The target is the filamentous hemagglutinin N-terminal domain-containing protein from Synechococcus, or possibly one domain of it.

Target sequence: MHAQVVGSSGARNLSTQVGGTSSDAVITGGTQRGNKLFHSFSRFDIAPGSSAVFDGSGTNGVGMIFGRIETGPSKLAGPLGGRNWGGASPALMLMNPFGF

Starting antibody Fv: VH: QVQLTESGPGLVAPSQSLSITCTVSGFSVTYDAFHWVRQPPGKGLEWLVVIYELDFKDYNSALKSRLSISKDNSKSQVFLKMNSLQTDDTAMYYCARDFEMDYWGQGTTLTVSS VL: DIELTQSPATLSVTPGDSVSLSCRASQSVGKDLHWYQQKSHESPRLLIKYVSESESGIPSRFSGSGSGTDFTLSINSVETEDFGMYFCQQDYSDPYTFGGGTKLEIK

Predicted starting complex, target first:
């Protein structure tokens, strides 16, 4: 079981970084403008038994996390959440024009 | 390739409103951030407003009460409206694409004169 | 508002000279500092993003450096096509602001 979370590359990347393990993706980086943090992914799939987490380490003042998925549909069959937001609970919004 | 083209009224009387349109080709307006930036004749650049995905917006706070921005994804257009025009609003108005403003239109001139 | 102060206001140079353009921010902008070129009667063109990242298609003679509040655009061996205005811009905090510009002109 694994998460297929891949940050965009090239002209459309937003400095999204994906680490962690093949089963448990950890998302860092992104592009912050004011209280908005933007991420861009080519793939975003979470298999059963796998997870993805947005890690807020190194950020300040984030109230909203926005993620776009650019190349194909997403299946979100495992936990998706956040950690290290300093007691804040930023809203998470994912956009996939190819569907979930 | 990617092209942004501004169009607007050219000349407007004081106290009236500006409506200008940025027409985008080669990219979807749904995904990208779009800015409006102006440049008075012979002067520097002033950032006005940005519209992001899902219609989130940030405004130059000094001008926020007079500005609105919107987009129409089906027409690939971004719109700027500015109310209560004064002569010091005379400038070239540009639209620019994405967070780092990597593509700019050619600009459209607005002259505010009685 | 974060003010960006560019110096000098004007640089007069001979093609082949190497120059440095300064941008100073009134408070830290981290790495959220970008450089634009604007030639006469043209729209601005992004040269350098995030202090030192060259935009695609920009000649290698352009480079950026700095951090926090002090930033530099360097042009090694200026060519006649390089004259025009250069602006720094920050998008660290609202409102996003531009410097007043440096005019690079041929002596």
């Amino acid at each position: 079981m694994h998460a297929q979370v891949v940050g965009s590359s090239g002209a459309r990347n937003l400095s999204t970084q994906v680490g962690g393990t093949s089963s448990d993706a950890v998302i860092t980086g992104g592009t912050q403008r004011g209280n908005k943090l933007f991420h861009s992914f080519s793939r975003f799939d979470i298999a059963p038994g796998s997870s993805a987490v947005f890690d807020g380490s190194g950020t300040n003042g984030v109230g909203m996390i926005f993620g776009r998925i650019e190349t194909g549909p997403s299946k979100l069959a495992g936990p998706l959440g956040g950690r290290n937001w300093g007691g804040a609970s930023p809203a998470l919004m994912l956009m996939n024009p190819f569907g979930f | 390739q990617v092209q942004l083209t501004e169009s607007g009224p050219g000349l407007v009387a004081p106290s009236q409103s500006l409506s200008i349109t940025c027409t985008v080709s080669g990219f979807s307006v749904t995904y990208d951030a779009f800015h409006w930036v102006r440049q008075p004749p012979g002067k520097g650049l002033e950032w006005l407003v940005v519209i992001y995905e899902l219609d989130f917006k940030d405004y130059n706070s000094a001008l926020k009460s007079r500005l609105s921005i919107s987009k129409d994804n089906s027409k690939s257009q971004v719109f700027l409206k500015m109310n209560s025009l004064q002569t010091d609003d005379t400038a070239m108005y540009y639209c620019a694409r994405d967070f780092e403003m990597d593509y700019w239109g050619q600009g459209t001139t607005l002259t505010v004169s009685s | 508002d974060i003010e960006l102060t560019q110096s000098p206001a004007t640089l007069s140079v001979t093609p082949g000279d190497s120059v440095s353009l300064s941008c100073r921010a009134s408070q830290s902008v981290g790495k959220d500092l970008h450089w634009y070129q604007q030639k006469s009667h043209e729209s601005p063109r992004l040269l350098i993003k995030y202090v030192s990242e060259s935009e695609s298609g920009i000649p290698s003679r352009f480079s950026g450096s700095g951090s926090g509040t002090d930033f530099t655009l360097s042009i090694n061996s200026v060519e006649t096509e390089d004259f025009g205005m250069y602006f720094c811009q920050q998008d660290y905090s609202d409102p996003y602001t531009f410097g007043g510009g440096t005019k690079l002109e041929i002596k």

The site combines hydrophobic strand residues (F38, F66, M93, M95) with basic ones (R33, K36, R68), plus loop residues including R12, L14 and P97. Numbering is sequential along each chain; antibody residues are marked VH or VL, and unmarked residues are the target's. Every effect described comes from rating a modelled interface, so structures and outcomes alike are computed, not measured. Each step is compared with the template, the best design so far.

Q: What does VH Y31F do in CDR-H1?

A: Predicted affinity increases greatly, and this becomes the template. The tyrosine lies against P97 and hydrogen bonds to R68 through the backbone. Phenylalanine packs on R68, M95 and P97, while VH F99 gains a backbone hydrogen bond to R33. Shedding the hydroxyl probably suits this largely nonpolar patch.

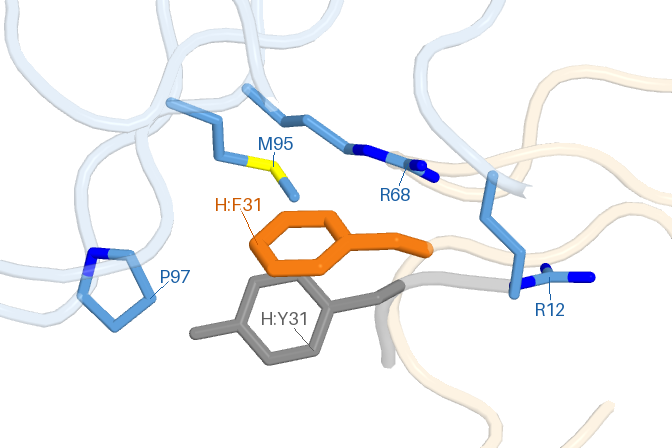
VH Y31F near R12, R68, M95 and P97, with the old side chain gray, the new one orange and target residues blue. The close-ups each come from a single predicted structure, whose polar contacts are dashed; the text goes by what most predictions agree on, which may be fewer bonds.

Q: How does VH L54F + VH F99R + VL Y92W fare?

A: It is a large predicted loss and is dropped. The model cannot place the variant confidently. In the template, VH L54 rests on F66, M93 and M95, VH F99 on L14, T31, R33 and F38, and VL Y92 grazes G34. Arginine beside R33 could be repelled, but no change is tested alone.

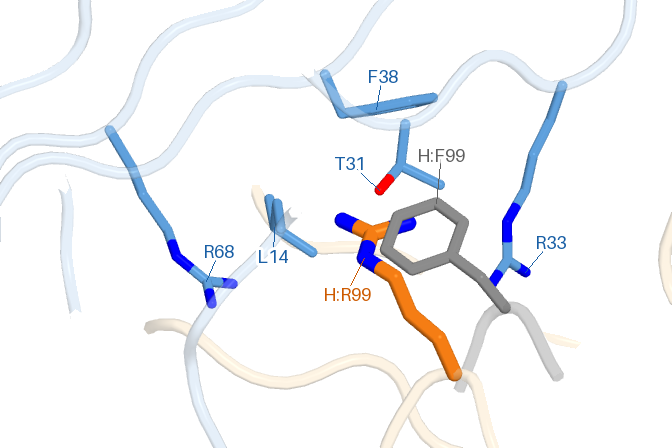
VH F99R with L14, T31, R33, F38 and R68.

Q: What about VL S93T in CDR-L3?

A: It is predicted to be neutral and is not kept. Neither side chain makes lasting contact with the target.

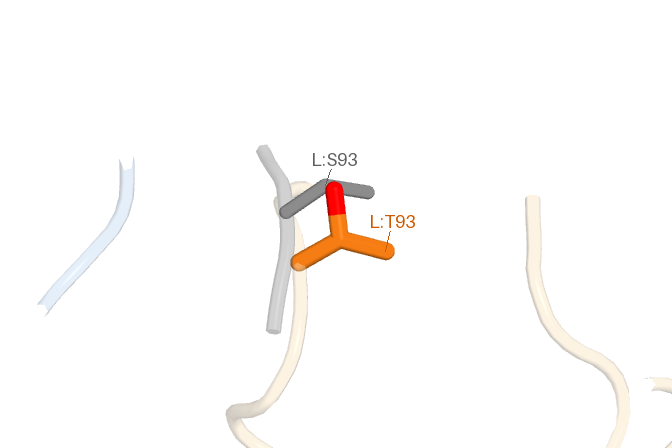
VL S93T, with no target residue near enough to draw.

Q: What follows from VH Y52F + VH E53F in CDR-H2?

A: The pair ranks higher and joins the template. VH 52 keeps its contacts with R33, K36 and F38. VH F53 covers F38, F66 and M95 as the glutamate did, and adds G67 and R68; a ring plausibly suits those hydrophobic neighbors better than a charge. Elsewhere, VH D32 pairs with R68 and VL Y92 bonds to the G34 backbone, though VH D98 loses its salt bridge to R12. Credit belongs to both changes together.

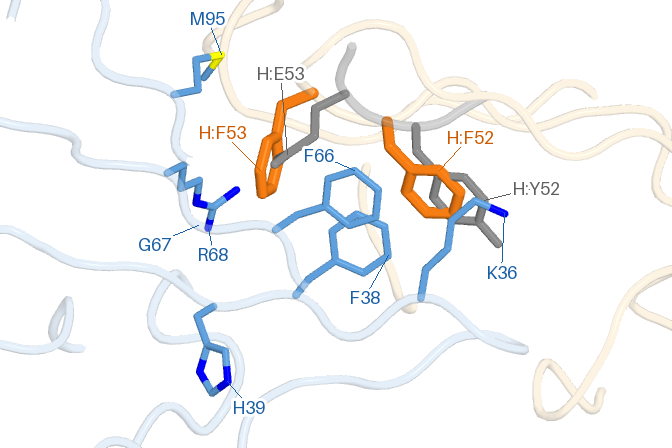
VH Y52F + VH E53F among K36, F38, F66, R68 and M95.

Q: What is the effect of VH L54M?

A: Predicted affinity holds level, so the template stands. Methionine adds L94 to leucine's contacts with M93 and M95, but VH F99 stops packing on R33 and the bond to G34 disappears, perhaps cancelling any benefit.

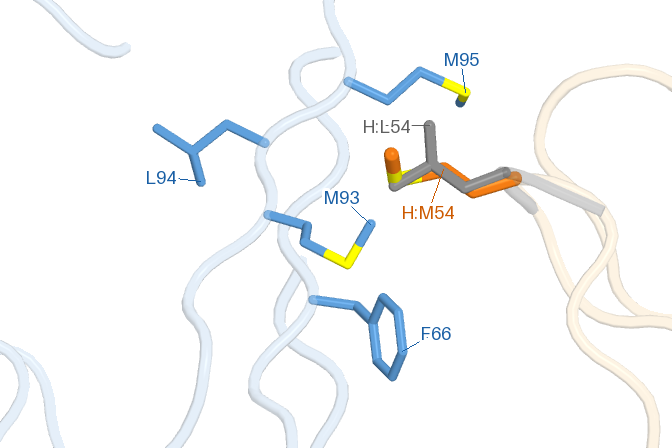
VH L54M beside F66, M93, L94 and M95.

Q: And VH D32G + VH L54M + VL D32N?

A: This is expected to be a stronger binder, and all three carry forward. VH D32 gives up salt bridges to R12 and R68, and VL D32 its bridge to R33. In return, VH M54 reaches L94, VH F27 packs on R12, and VH D98 pairs with R12 again. Since the methionine alone is neutral, removing one or both aspartates probably matters, even on this basic surface.

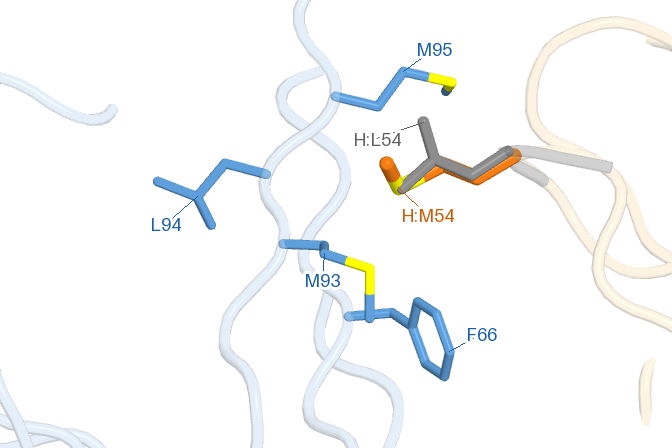
VH L54M with F66, M93, L94 and M95.

Q: What does VL S93T do on this template?

A: Again there is no predicted gain or loss, and it is left out. Threonine only brushes G34, where serine has no stable contact.

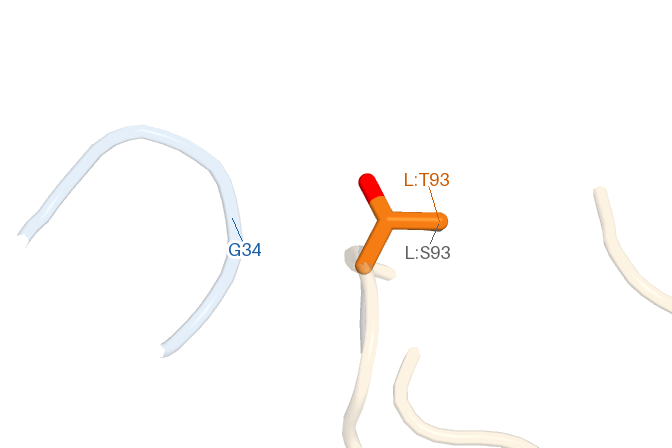
VL S93T near G34.

Q: How does VH T30I in CDR-H1 compare?

A: It ranks about level and is set aside. Isoleucine settles onto M95 and P97, which threonine only skims, so extra packing need not improve the prediction.

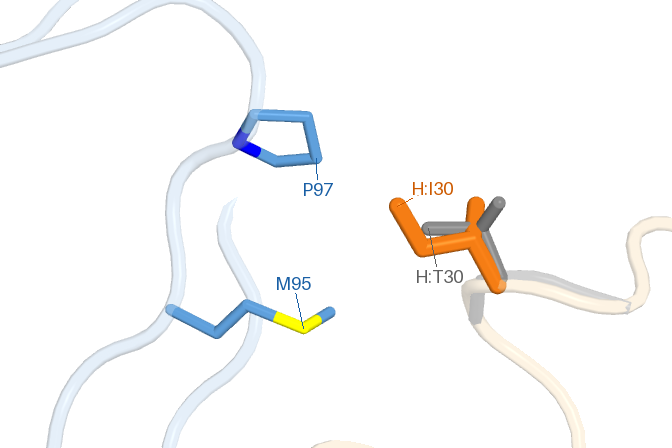
VH T30I next to M95 and P97.

Q: What happens with VH F31L + VH F52Y + VH D98G?

A: Predicted affinity decreases sharply, and the template stays. VH L31 loses I69, VH Y52 loses R33, and glycine removes both the packing and the salt bridge of VH D98 at R12. VL Y92 and VL Y96 also let go of G34 and R33. Any of the three changes may contribute.

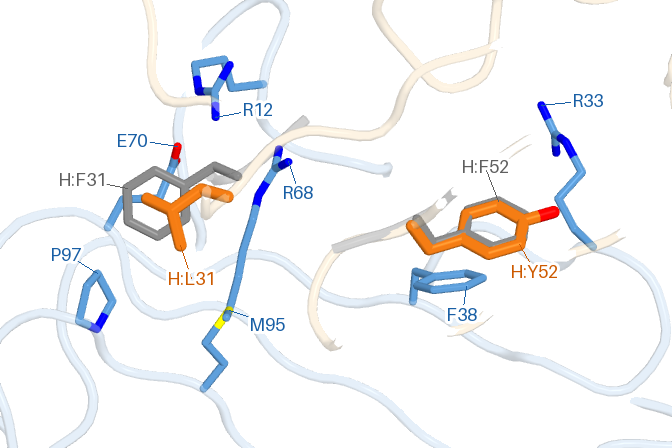
VH F31L + VH F52Y with R33, F38, R68, E70, M95 and P97.

Q: Where does VH F56V + VH R97F + VL S93T rank?

A: Higher, making it the new template. VH R97 holds a positive charge near R12, whereas phenylalanine packs against that arginine, plausibly relieving repulsion. The smaller VH V56 keeps K36 and F66 but gives up M64 and M93, while VH F53 gains L14 and VH M54 gains F66. VL T93, neutral earlier, just grazes G34, so the VH changes are the likelier cause.

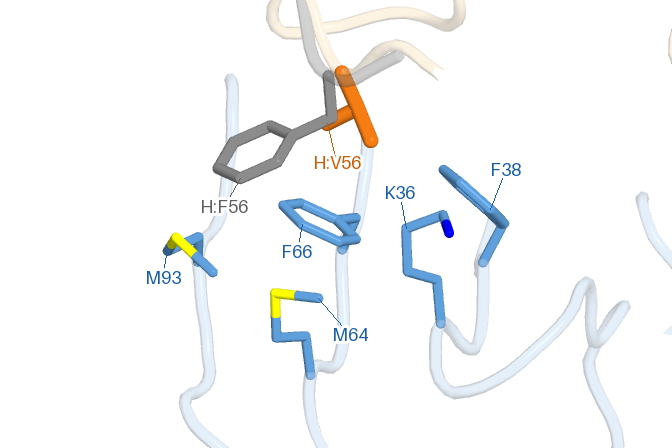
VH F56V with K36, F38, M64, F66 and M93.

Q: What does VH F99Y do in CDR-H3?

A: The change is predicted to be neutral and is not adopted. Tyrosine keeps the packing on L14, T31, R33 and F38 and the backbone bond to R33. Its hydroxyl appears tolerated, although VH F53 slips off L14 and VH M54 off F66.

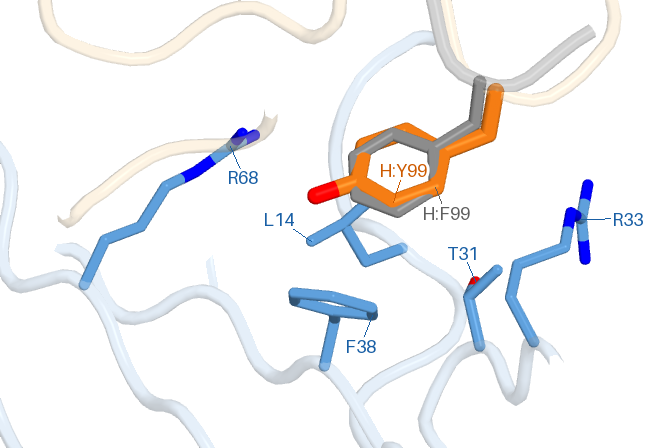
VH F99Y among L14, T31, R33, F38 and R68.

Q: How about VH F52T + VH D58N + VH D98V?

A: A much weaker binder is expected, so it is discarded. No reliable binding arrangement emerges. The changes remove a ring lying on R33 and F38 and the acids paired with K36 and R12, and their effects cannot be separated.

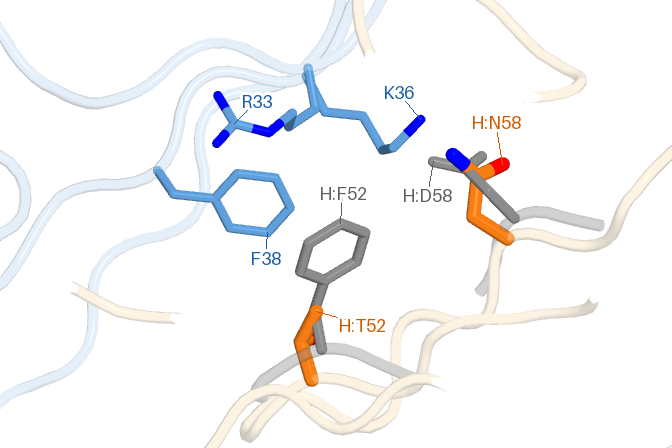
VH F52T + VH D58N, overlaid on the template's pose, near R33, K36 and F38.

Q: What comes of VH F31L + VH F97Y + VH F99N?

A: The set ranks far lower and is not kept. VH L31 retains the same partners, and VH Y97 adds a hydrogen bond to R12. VH N99 keeps L14 and the backbone bond to R33 but no longer packs on T31, R33 or F38. Losing that ring is a plausible cause, though it is not isolated.

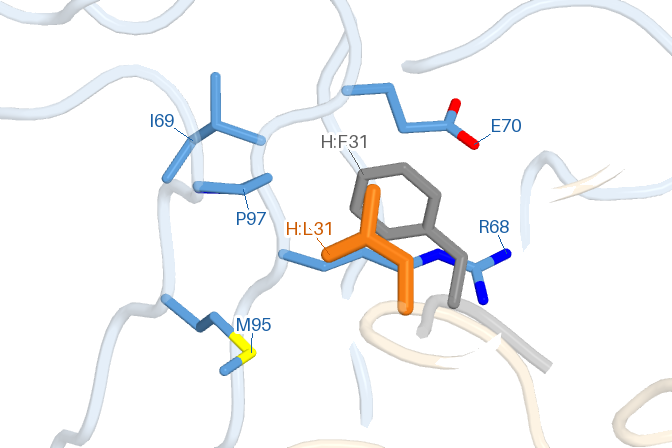
VH F31L with R68, I69, E70, M95 and P97.

Q: What is the result of VH F52L + VL Y96F?

A: It is predicted to be strongly deleterious, leaving the template unchanged. VH L52 touches F38 but loses R33, while VL F96 still packs on R33. VH E100 loses its salt bridge to R33, and VH M54 leaves L94. Either change may loosen the cluster around that arginine.

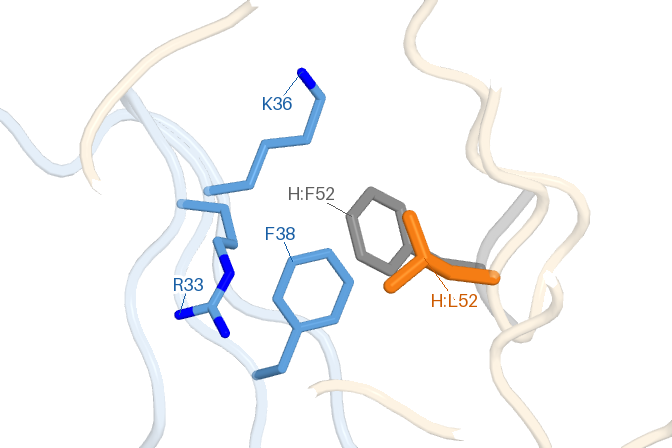
VH F52L beside R33, K36 and F38.

Q: How does VH F31L + VH F52Y + VL Y92K do?

A: Predicted affinity decreases, and the variant is dropped. VH Y52 keeps R33 and F38, and VL K92 keeps the backbone bond to G34. VH L31 loses E70 and M95, and VH F53 loses L14. Every variant with VH L31 ranks lower, which hints that the ring matters, though other changes always accompany it.

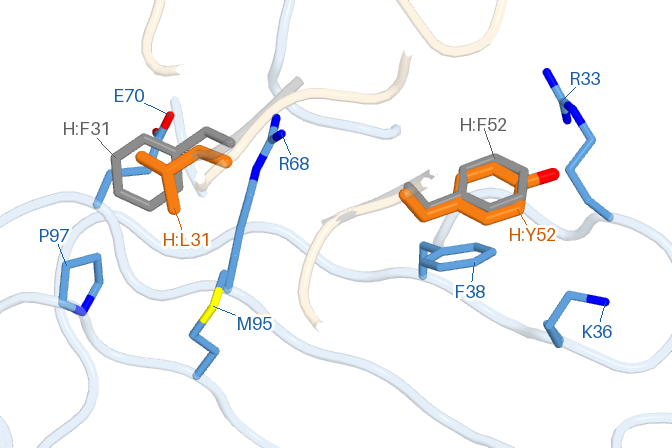
VH F31L + VH F52Y with R33, F38, R68, E70, M95 and P97.

Q: What about VH F31E + VH F53L?

A: The outcome is a predicted loss, so the template remains. VH E31 keeps only the backbone bond to R68 and forms no salt bridge with it. VH L53 holds F38 and R68 but loses L14, F66, G67 and M95. Thinner hydrophobic coverage probably explains the drop.

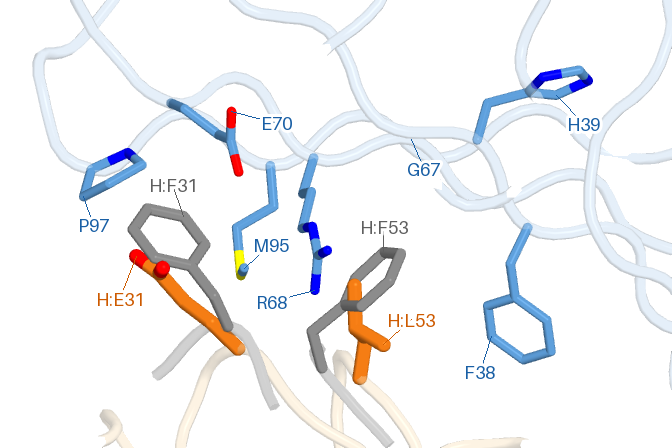
VH F31E + VH F53L among F38, G67, R68, E70, M95 and P97.

The best design is the template formed by VH F56V + VH R97F + VL S93T, which also carries VH Y31F + VH D32G + VH Y52F + VH E53F + VH L54M + VL D32N. It has a confidently modelled interface and is expected to be a much stronger binder than the start.

Final sequence: VH: QVQLTESGPGLVAPSQSLSITCTVSGFSVTFGAFHWVRQPPGKGLEWLVVIFFMDVKDYNSALKSRLSISKDNSKSQVFLKMNSLQTDDTAMYYCAFDFEMDYWGQGTTLTVSS VL: DIELTQSPATLSVTPGDSVSLSCRASQSVGKNLHWYQQKSHESPRLLIKYVSESESGIPSRFSGSGSGTDFTLSINSVETEDFGMYFCQQDYTDPYTFGGGTKLEIK

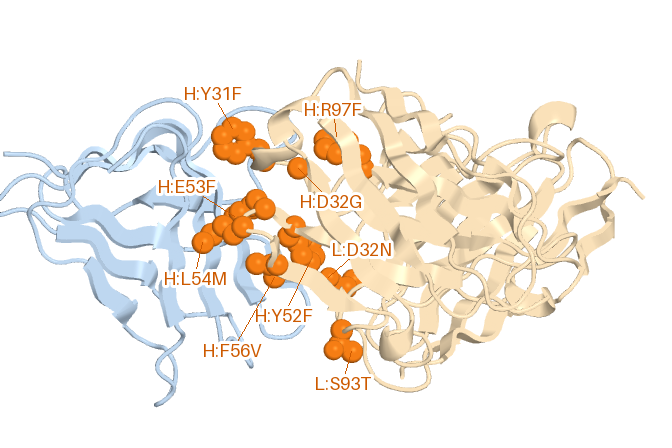
The final complex, target pale blue and binder pale orange, with side chains that differ from the start as orange spheres.

The predictions favor aromatic rings over this target's hydrophobic strands and arginines. Phenylalanine at VH 31, against R68, M95 and P97, has the clearest support. Combined changes also favor phenylalanine at VH 52 on R33 and F38, at VH 53 across F38, F66 and M95, and at VH 97 on R12. VH 99 accepts phenylalanine or tyrosine, and VH 54 leucine or methionine.

Acids appear useful in particular places: the best design pairs VH D58 with K36, VH D98 and VH D102 with R12, and VH E100 and VL D91 with R33, yet does without the aspartates at VH 32 and VL 32. Judging from combined changes, avoid positive charge near R12 or R33, non-aromatic residues at VH 31, 52, 53 and 99, and removal of VH D98.